# Mutating a minibinder against a bacterial PilZ domain-containing protein

The target is a bacterial PilZ domain-containing protein.

Target sequence: MNTDLRRSKRDSVYLPISVSAQDGISGGQLAGPFSGRIIDISLHGACLLMTQVMRGSYHVFHTTRENDSSLLLLHIDIPPEIIDLALPARPVWLDIFRQDQIRAFKMGVEFLTSPDGEQMKRLQRIMQQYRRDSDMW

Starting binder sequence: SLDERLMKRFKKLVREYFKADKEEQDKIVDELLEIVKELKEEGVQEKYVKNYEMVATGLYGMPDGVTEEEKENILAIIQ

Folding the sequences together gives this model.
């Protein structure tokens, strides 16, 4: 029987991030920033937790998907290991859910960068170390 | 038709959302999401229902200070 099961269930990985929408051709910011958290991550994508998905008339999921040149930037800063990482992604799905008294959105994104990049590898190691430390607690 | 009545009510609720306090806004968004569900059940094409879903999910948690231009742009999504 695993003695650490209770900790792994409560220590979900929540990496605070900022999300902005960008025109992939011009590089101009279209909307944001939106506050969010990475709650699950792989080499190819992530699941984000967000409480707000539209600013003005720009919807982070729907408006971005309407234009193939539009993308999201996940702004990640985990000093000292990761400073000013901007990870381009496209939204793939959006789900509305409620837990307790909190209404939120889960949004799946697909990364547009190579999974072999140094910054991605560093991010993956950090997220893995956090999970490993949580399980030991 | 039922679809036309649902769409008309949706637009009316969006206009009321911008006049309402926060507690009433949350109730309005719940009703907007229910209308989206009803439009899907009626078989309305996904490309049209998507615009209603965009507005309903987008109004949830919307910050203060929405300008008149932004309100008109939001309403234009569901013309």
């Amino acid at each position: 029987m695993n003695t650490d099961l209770r900790r792994s269930k409560r220590d979900s990985v929540y990496l605070p991030i900022s999300v902005s929408a960008q025109d992939g051709i011009s590089g101009g910011q279209l909307a944001g920033p939106f506050s969010g958290r990475i709650i699950d991550i792989s080499l190819h994508g992530a699941c984000l937790l967000m409480t707000q998905v539209m600013r003005g008339s720009y919807h982070v999921f729907h408006t971005t998907r309407e234009n193939d040149s539009s993308l999201l930037l996940l702004h990640i800063d985990i000093p000292p290991e990761i400073i000013d990482l901007a990870l381009p992604a496209r939204p793939v799905w959006l789900d509305i859910f409620r837990q307790d008294q909190i209404r939120a959105f889960k949004m799946g994104v697909e990364f547009l960068t190579s999974p072999d990049g140094e910054q991605m590898k560093r991010l993956q190691r950090i997220m893995q170390q956090y999970r490993r430390d949580s399980d030991m607690w | 038709s039922l679809d036309e009545r649902l769409m008309k009510r949706f637009k009316k609720l969006v206009r009321e959302y911008f006049k309402a306090d926060k507690e009433e806004q949350d109730k309005i968004v719940d009703e907007l999401l229910e209308i989206v569900k009803e439009l899907k059940e009626e078989g309305v094409q996904e490309k049209y229902v998507k615009n209603y879903e965009m507005v309903a999910t987008g109004l949830y948690g919307m910050p203060d200070g929405v300008t008149e231009e932004e309100k008109e742009n939001i309403l234009a999504i569901i013309q």

All structures and binding changes described here are computed predictions, not laboratory measurements.

## T57L

Binder Thr57, in helix 3, hydrogen-bonds to target His59 and packs against Ile96 and Phe105. Predicted affinity with T57L falls far below that of the parent sequence (the best design so far), which is kept. No reliable complex emerges. Leucine is bulkier and has no hydroxyl, so it probably suits this partly polar site poorly.

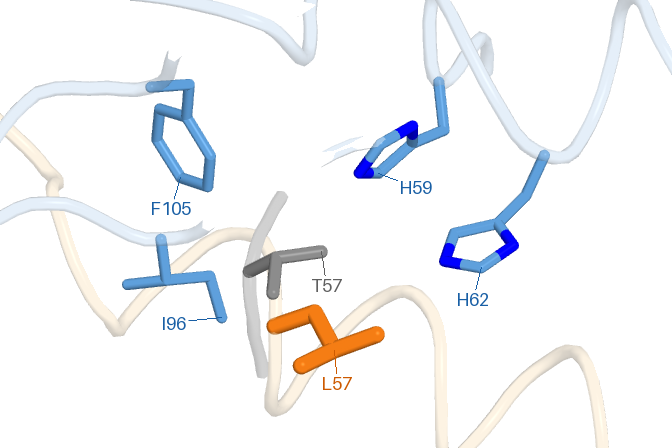
T57L near target His59, Ile96 and Phe105, with the old side chain gray, the new one orange and target residues blue. Each close-up shows one of several predicted models, with close polar atoms joined by dashes; the text follows the consensus of the predictions, so the two can differ.

## D30P, N51H and Y60F

Binder Asp30 forms a salt bridge with target Arg103, and Asn51 grazes Glu66. Tyr60 lies against target Arg103 and Phe105 and hydrogen-bonds to the Arg103 backbone. Once these mutations are introduced, the predicted interaction weakens. Phe60 keeps the packing without the hydrogen bond, Pro30 and His51 make no lasting contact, and binder Asp26 takes over the salt bridge. Either lost polar contact could matter.

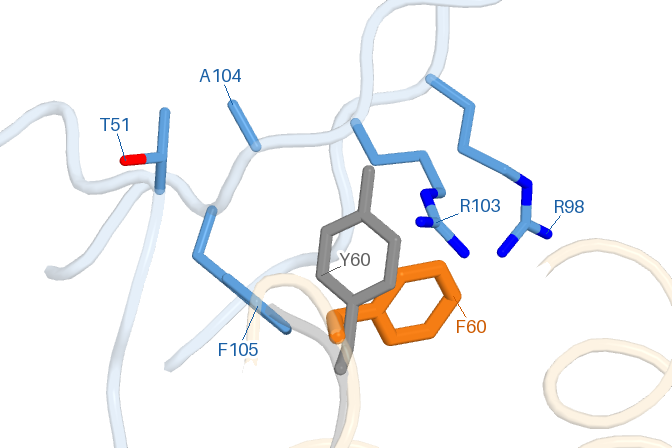
Y60F beside target Arg98, Arg103 and Phe105.

## D26N, M54Q and L59Q

Binder Met54 rests on target His59 and His62, while Asp26 and Leu59 only brush target Arg103 and Met54, respectively. If all three are mutated, binding is expected to be far poorer. The binder finds no dependable position. Placing polar glutamine against the histidine rings is one plausible cause, though it is not tested alone.

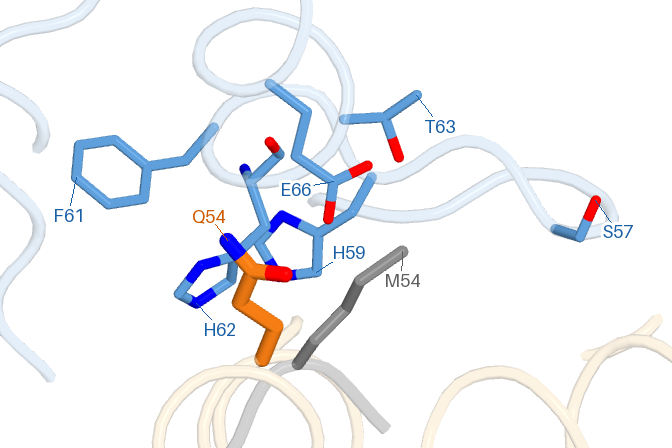
M54Q, overlaid on the parent's pose, near target His59 and His62.

## D30P

Here only binder Asp30, the helix 2 partner of target Arg103, changes. The D30P variant shows poorer predicted binding. Pro30 scarcely reaches Arg103, and although binder Asp26 picks up a salt bridge to it, this does not compensate. Proline both removes the charge and tends to distort helices, so either effect may be responsible.

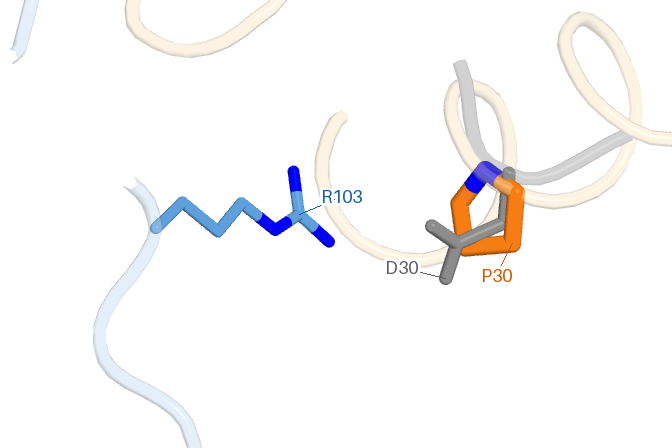
D30P beside target Arg103.

## V55R, T57V and G61H

In binder helix 3, Val55 has no consistent target contact, Thr57 bonds to target His59, and Gly61 skims Thr51 and Gln52. Predicted affinity for this variant declines steeply. The complex cannot be placed with confidence. Valine matches threonine's shape but lacks its hydroxyl, which again suggests that the His59 bond matters, although the two bulky additions could also be to blame.

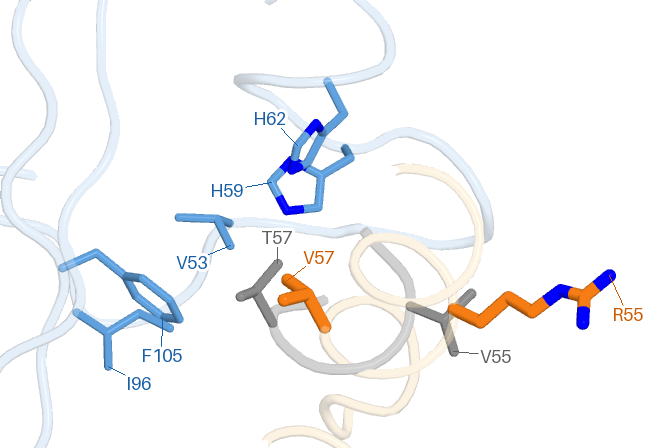
T57V and V55R, overlaid on the parent's pose, near target Val53, His59 and Phe105.

## T57M

This mutation puts a long, flexible side chain where binder Thr57 meets target His59, Ile96 and Phe105. Once T57M is introduced, the modelled interaction weakens greatly. No credible binding arrangement remains. Leucine, valine and methionine all lack a hydroxyl, so a small hydrogen-bonding residue appears to suit this position.

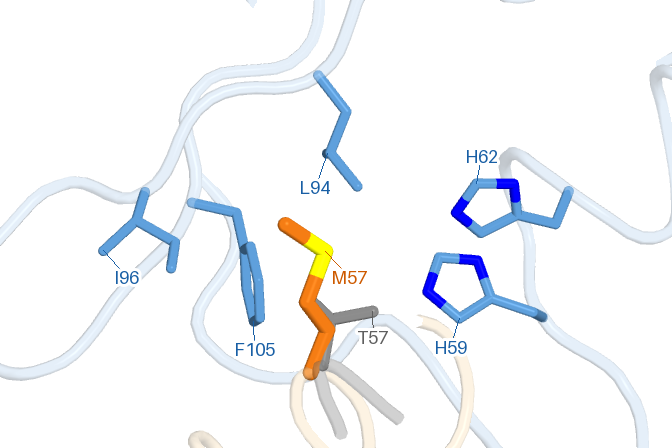
T57M among target His59, Leu94, Ile96 and Phe105.

## L33T, G61T and E70N

Binder Leu33 lightly touches target Ile96, Gly61 skims Thr51 and Gln52, and Glu70 lies against Gly56. With these mutations, binding is expected to be comparable, and the parent sequence stays. Thr61 hydrogen-bonds to the target Thr51 backbone and packs against Arg103 and Phe105, while binder Asp26 engages Arg103. However, Asn70 leaves the target and binder Tyr60 loses its hydrogen bond. Gains and losses may cancel.

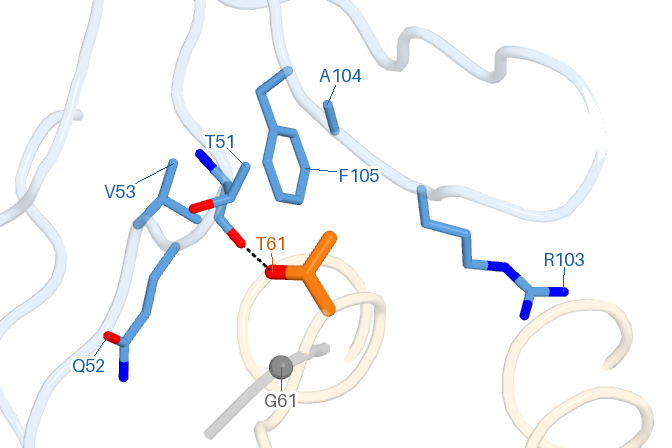
G61T near target Thr51, Arg103 and Phe105.

## L33N, Y60F and I77L

Binder Leu33 and Ile77 sit at the margins, by target Ile96 and Ser57, whereas Tyr60 packs and hydrogen-bonds at target Arg103. This variant shows poorer predicted binding. The marginal contacts persist and Phe60 still packs, leaving the hydrogen bond as the visible loss. Yet that bond also disappears in the preceding variant without a net cost, so the explanation is uncertain.

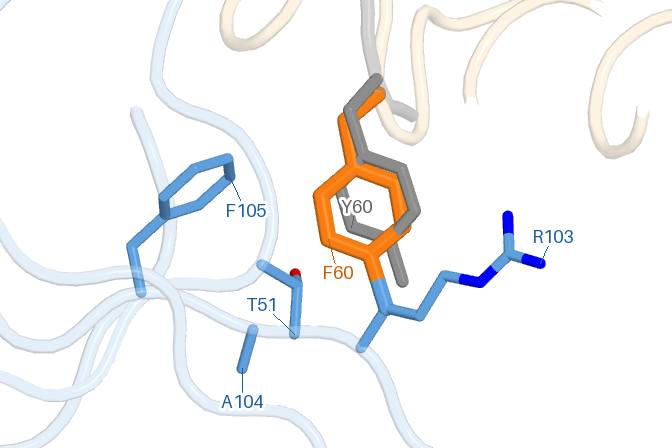
Y60F near target Thr51, Arg103 and Phe105.

## V29L, K50R and M62N

Binder Val29 makes no stable target contact, Lys50 just reaches target His62, and Met62, in a loop, packs against target Met54. Predicted affinity improves, and this variant becomes the parent sequence.

Arg50 packs against target His62 and Glu66 and forms a salt bridge with the latter. Asn62 hydrogen-bonds to target Gln52 and the Met54 backbone, while Leu29 grazes Arg103. Elsewhere, binder Glu53 meets His62, Glu70 bonds to the Gly56 backbone, and Tyr60 gains Ile96 but loses its hydrogen bond. The added polar pairings probably help, although no single mutation can be credited.

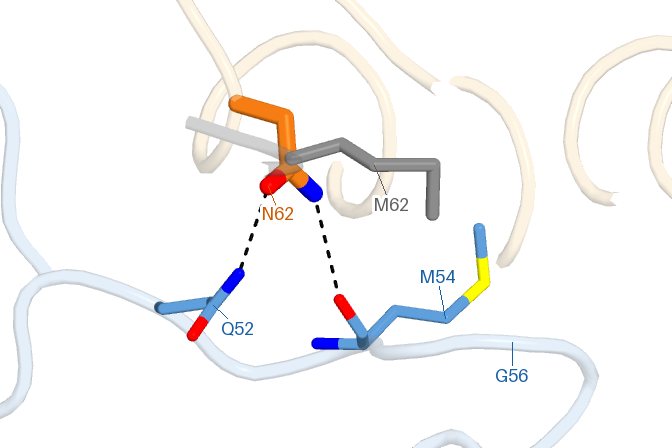
M62N beside target Gln52, Met54 and Gly56.

## K19E, E53S and E70D

Binder Lys19 has no regular target partner, Glu53 leans on target His62, and Glu70 bonds to the Gly56 backbone. Once these mutations are introduced, the predicted interaction weakens sharply. Ser53 hardly reaches His62, Asp70 loses the backbone bond, and binder Asn62 loses both its hydrogen bonds. Despite a new bond from binder Tyr60 to target Arg98, the shorter side chains seem to loosen the interface.

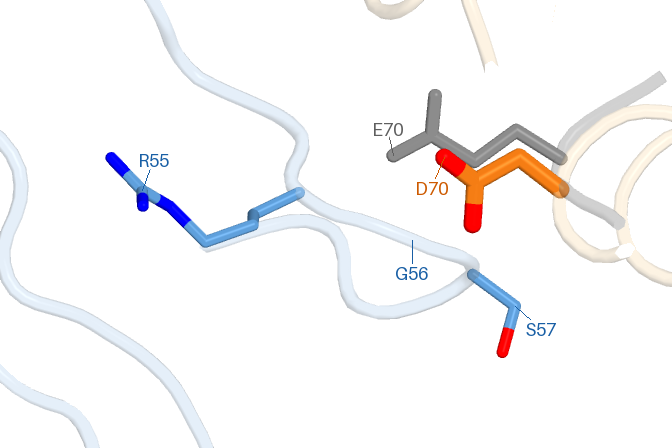
E70D beside target Arg55, Gly56 and Ser57.

## E53N, G58I and Y60F

Binder Glu53 contacts target His62, Gly58 brushes target Met54, and Tyr60 covers Ile96, Arg103 and Phe105. If these mutations are made, binding is expected to be much poorer. No trustworthy complex is obtained. Isoleucine may crowd a space that glycine leaves open, but the lost charge and hydroxyl are also candidates.

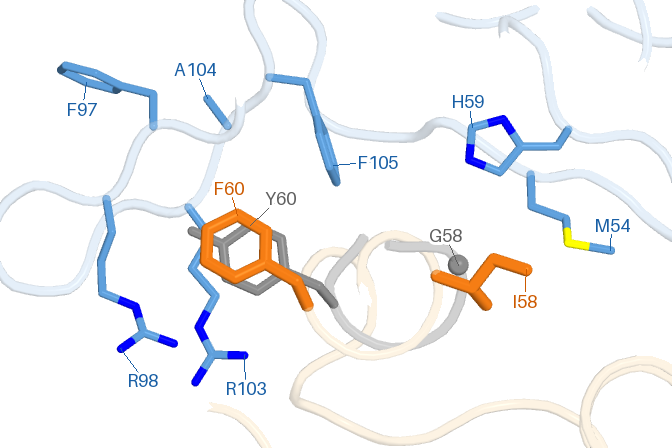
Y60F and G58I with target Met54, His59, Arg103 and Phe105.

## R50H, E53L and Y60R

Binder Arg50 pairs with target Glu66, Glu53 rests on His62, and Tyr60 lies against Ile96, Arg103 and Phe105. This variant shows far poorer predicted binding. Its placement on the target is unresolved. Histidine is unlikely to preserve the salt bridge, and Arg60 would bring positive charge close to target Arg98 and Arg103.

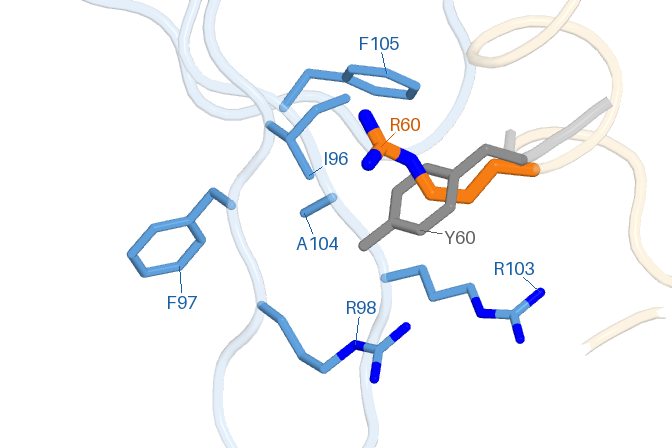
Y60R, overlaid on the parent's pose, near target Arg98, Arg103 and Phe105.

## E53L, M54L and E70R

Binder Glu53 and Met54 both touch target His62, Met54 also meets His59, and Glu70 bonds to the Gly56 backbone. Predicted affinity drops far below that of the parent sequence. With no well-defined complex, the cause is speculative: two acidic groups disappear, and Arg70 might be repelled by target Arg55.

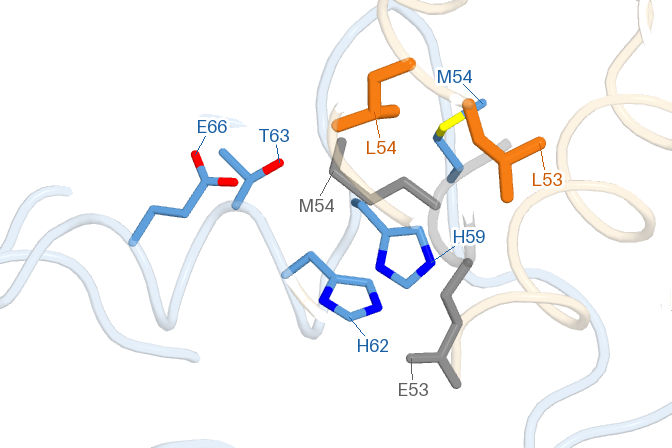
M54L and E53L, overlaid on the parent's pose, near target His59 and His62.

## E53D

Binder Glu53 packs against target His62 without hydrogen-bonding to it. Once E53D is introduced, the predicted interaction strengthens, and this variant becomes the parent sequence. Asp53 keeps the packing and adds a hydrogen bond to His62. Shortening the side chain by one carbon probably positions the carboxylate better against the ring. Serine, asparagine and leucine all lack that charge, though each is tested only alongside other mutations.

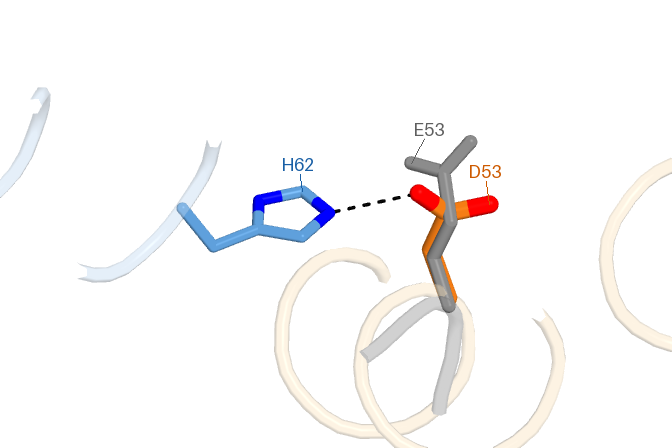
E53D beside target His62.

## D26E, Y60L and N62G

In the new parent sequence, Asp26 pairs with target Arg103, and Asn62 bonds to target Gln52 and Met54. Binder Tyr60 spans target Ile96, Arg98, Arg103, Ala104 and Phe105 and bonds to the Phe97 backbone. If all three are mutated, binding is expected to be far poorer. Glu26 preserves the salt bridge, but Leu60 retains only Arg103 and Phe105, and Gly62 forms neither hydrogen bond. These losses apparently outweigh the contacts gained by binder Leu29, Asp30 and Asn73.

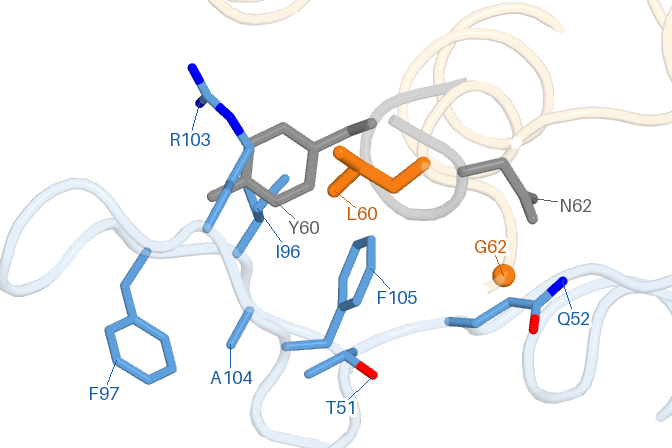
Y60L and N62G with target Gln52, Phe97, Arg103 and Phe105.

## Y60L

This variant changes only binder Tyr60, which lies across the target strands carrying Ile96 and Phe105. It shows poorer predicted binding. Leu60 still touches target Ile96, Arg103 and Phe105, but gives up Arg98, Ala104 and the Phe97 backbone bond. Tyrosine's broad ring and polar tip seem to suit this surface better. The decline is smaller than in the preceding variant, suggesting that N62G or D26E adds a cost there.

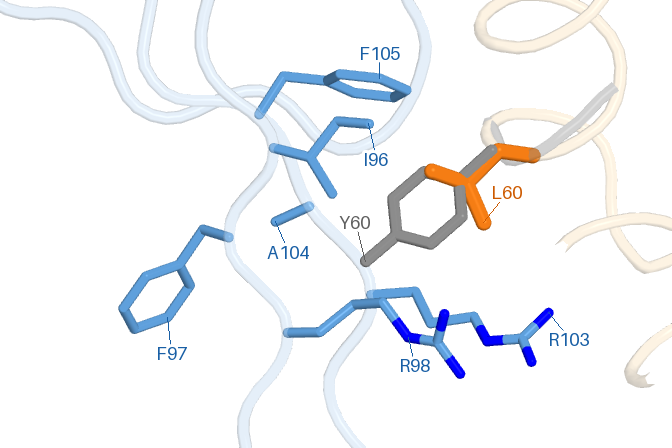
Y60L near target Ile96, Phe97, Arg103 and Phe105.

## M54L

Binder Met54 packs against target His59 and His62. Predicted affinity with M54L is about level with the parent sequence, which is retained. Leu54 contacts both histidines, while binder Thr57 gains target Leu94 and binder Ile74 loses target Met54. Either hydrophobic side chain appears adequate, which points toward E53L or E70R as the source of the earlier triple variant's decline.

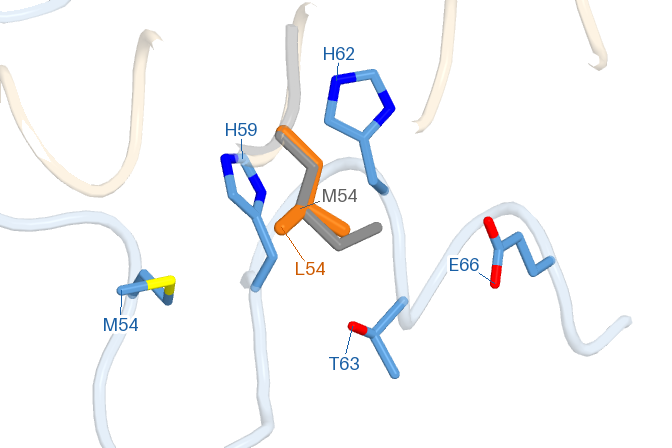
M54L beside target His59 and His62.

## The resulting design

The best design carries V29L, K50R, E53D and M62N. It is predicted to bind far better than the starting binder, with a confidently modelled interface.

Final binder sequence: SLDERLMKRFKKLVREYFKADKEEQDKILDELLEIVKELKEEGVQEKYVRNYDMVATGLYGNPDGVTEEEKENILAIIQ

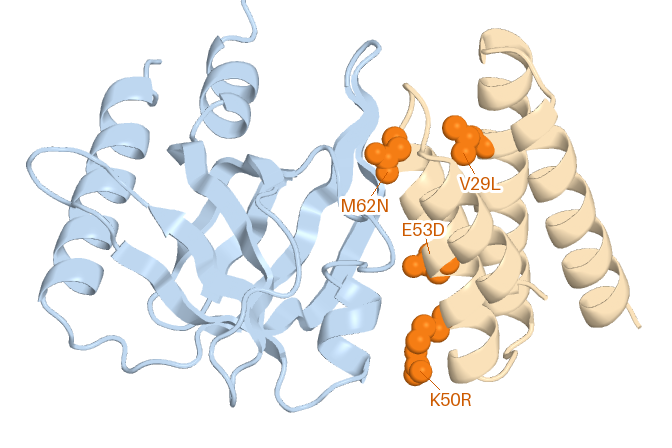
The final complex, with the target pale blue, the binder pale orange and side chains that differ from the start as orange spheres.

## What the predictions favor

The predictions favor an interface centered on binder helix 3. Position 57 calls for threonine, small and able to hydrogen-bond to target His59. Position 60 prefers tyrosine, which covers the target strands and reaches the Phe97 backbone. Around target His62, the favored set is aspartate at 53, methionine or leucine at 54, and arginine at 50, which also pairs with target Glu66.

Polar contacts surround this center. Binder Asn62 bonds to target Gln52 and the Met54 backbone, while Asp26, Asp30 and Glu70 pair with target Arg103, Arg98 and Arg55, respectively. Binder Leu33 and Ile74 add hydrophobic packing on target Ile96 and Met54. The support for Arg50, Asn62 and Glu70 comes only from combined mutations and modelled contacts.

The clearest things to avoid are larger hydrophobic residues at binder position 57, leucine at 60 and proline at 30. More tentatively, the predictions disfavor removing the acid at 53 or placing positive charge near the target's arginines.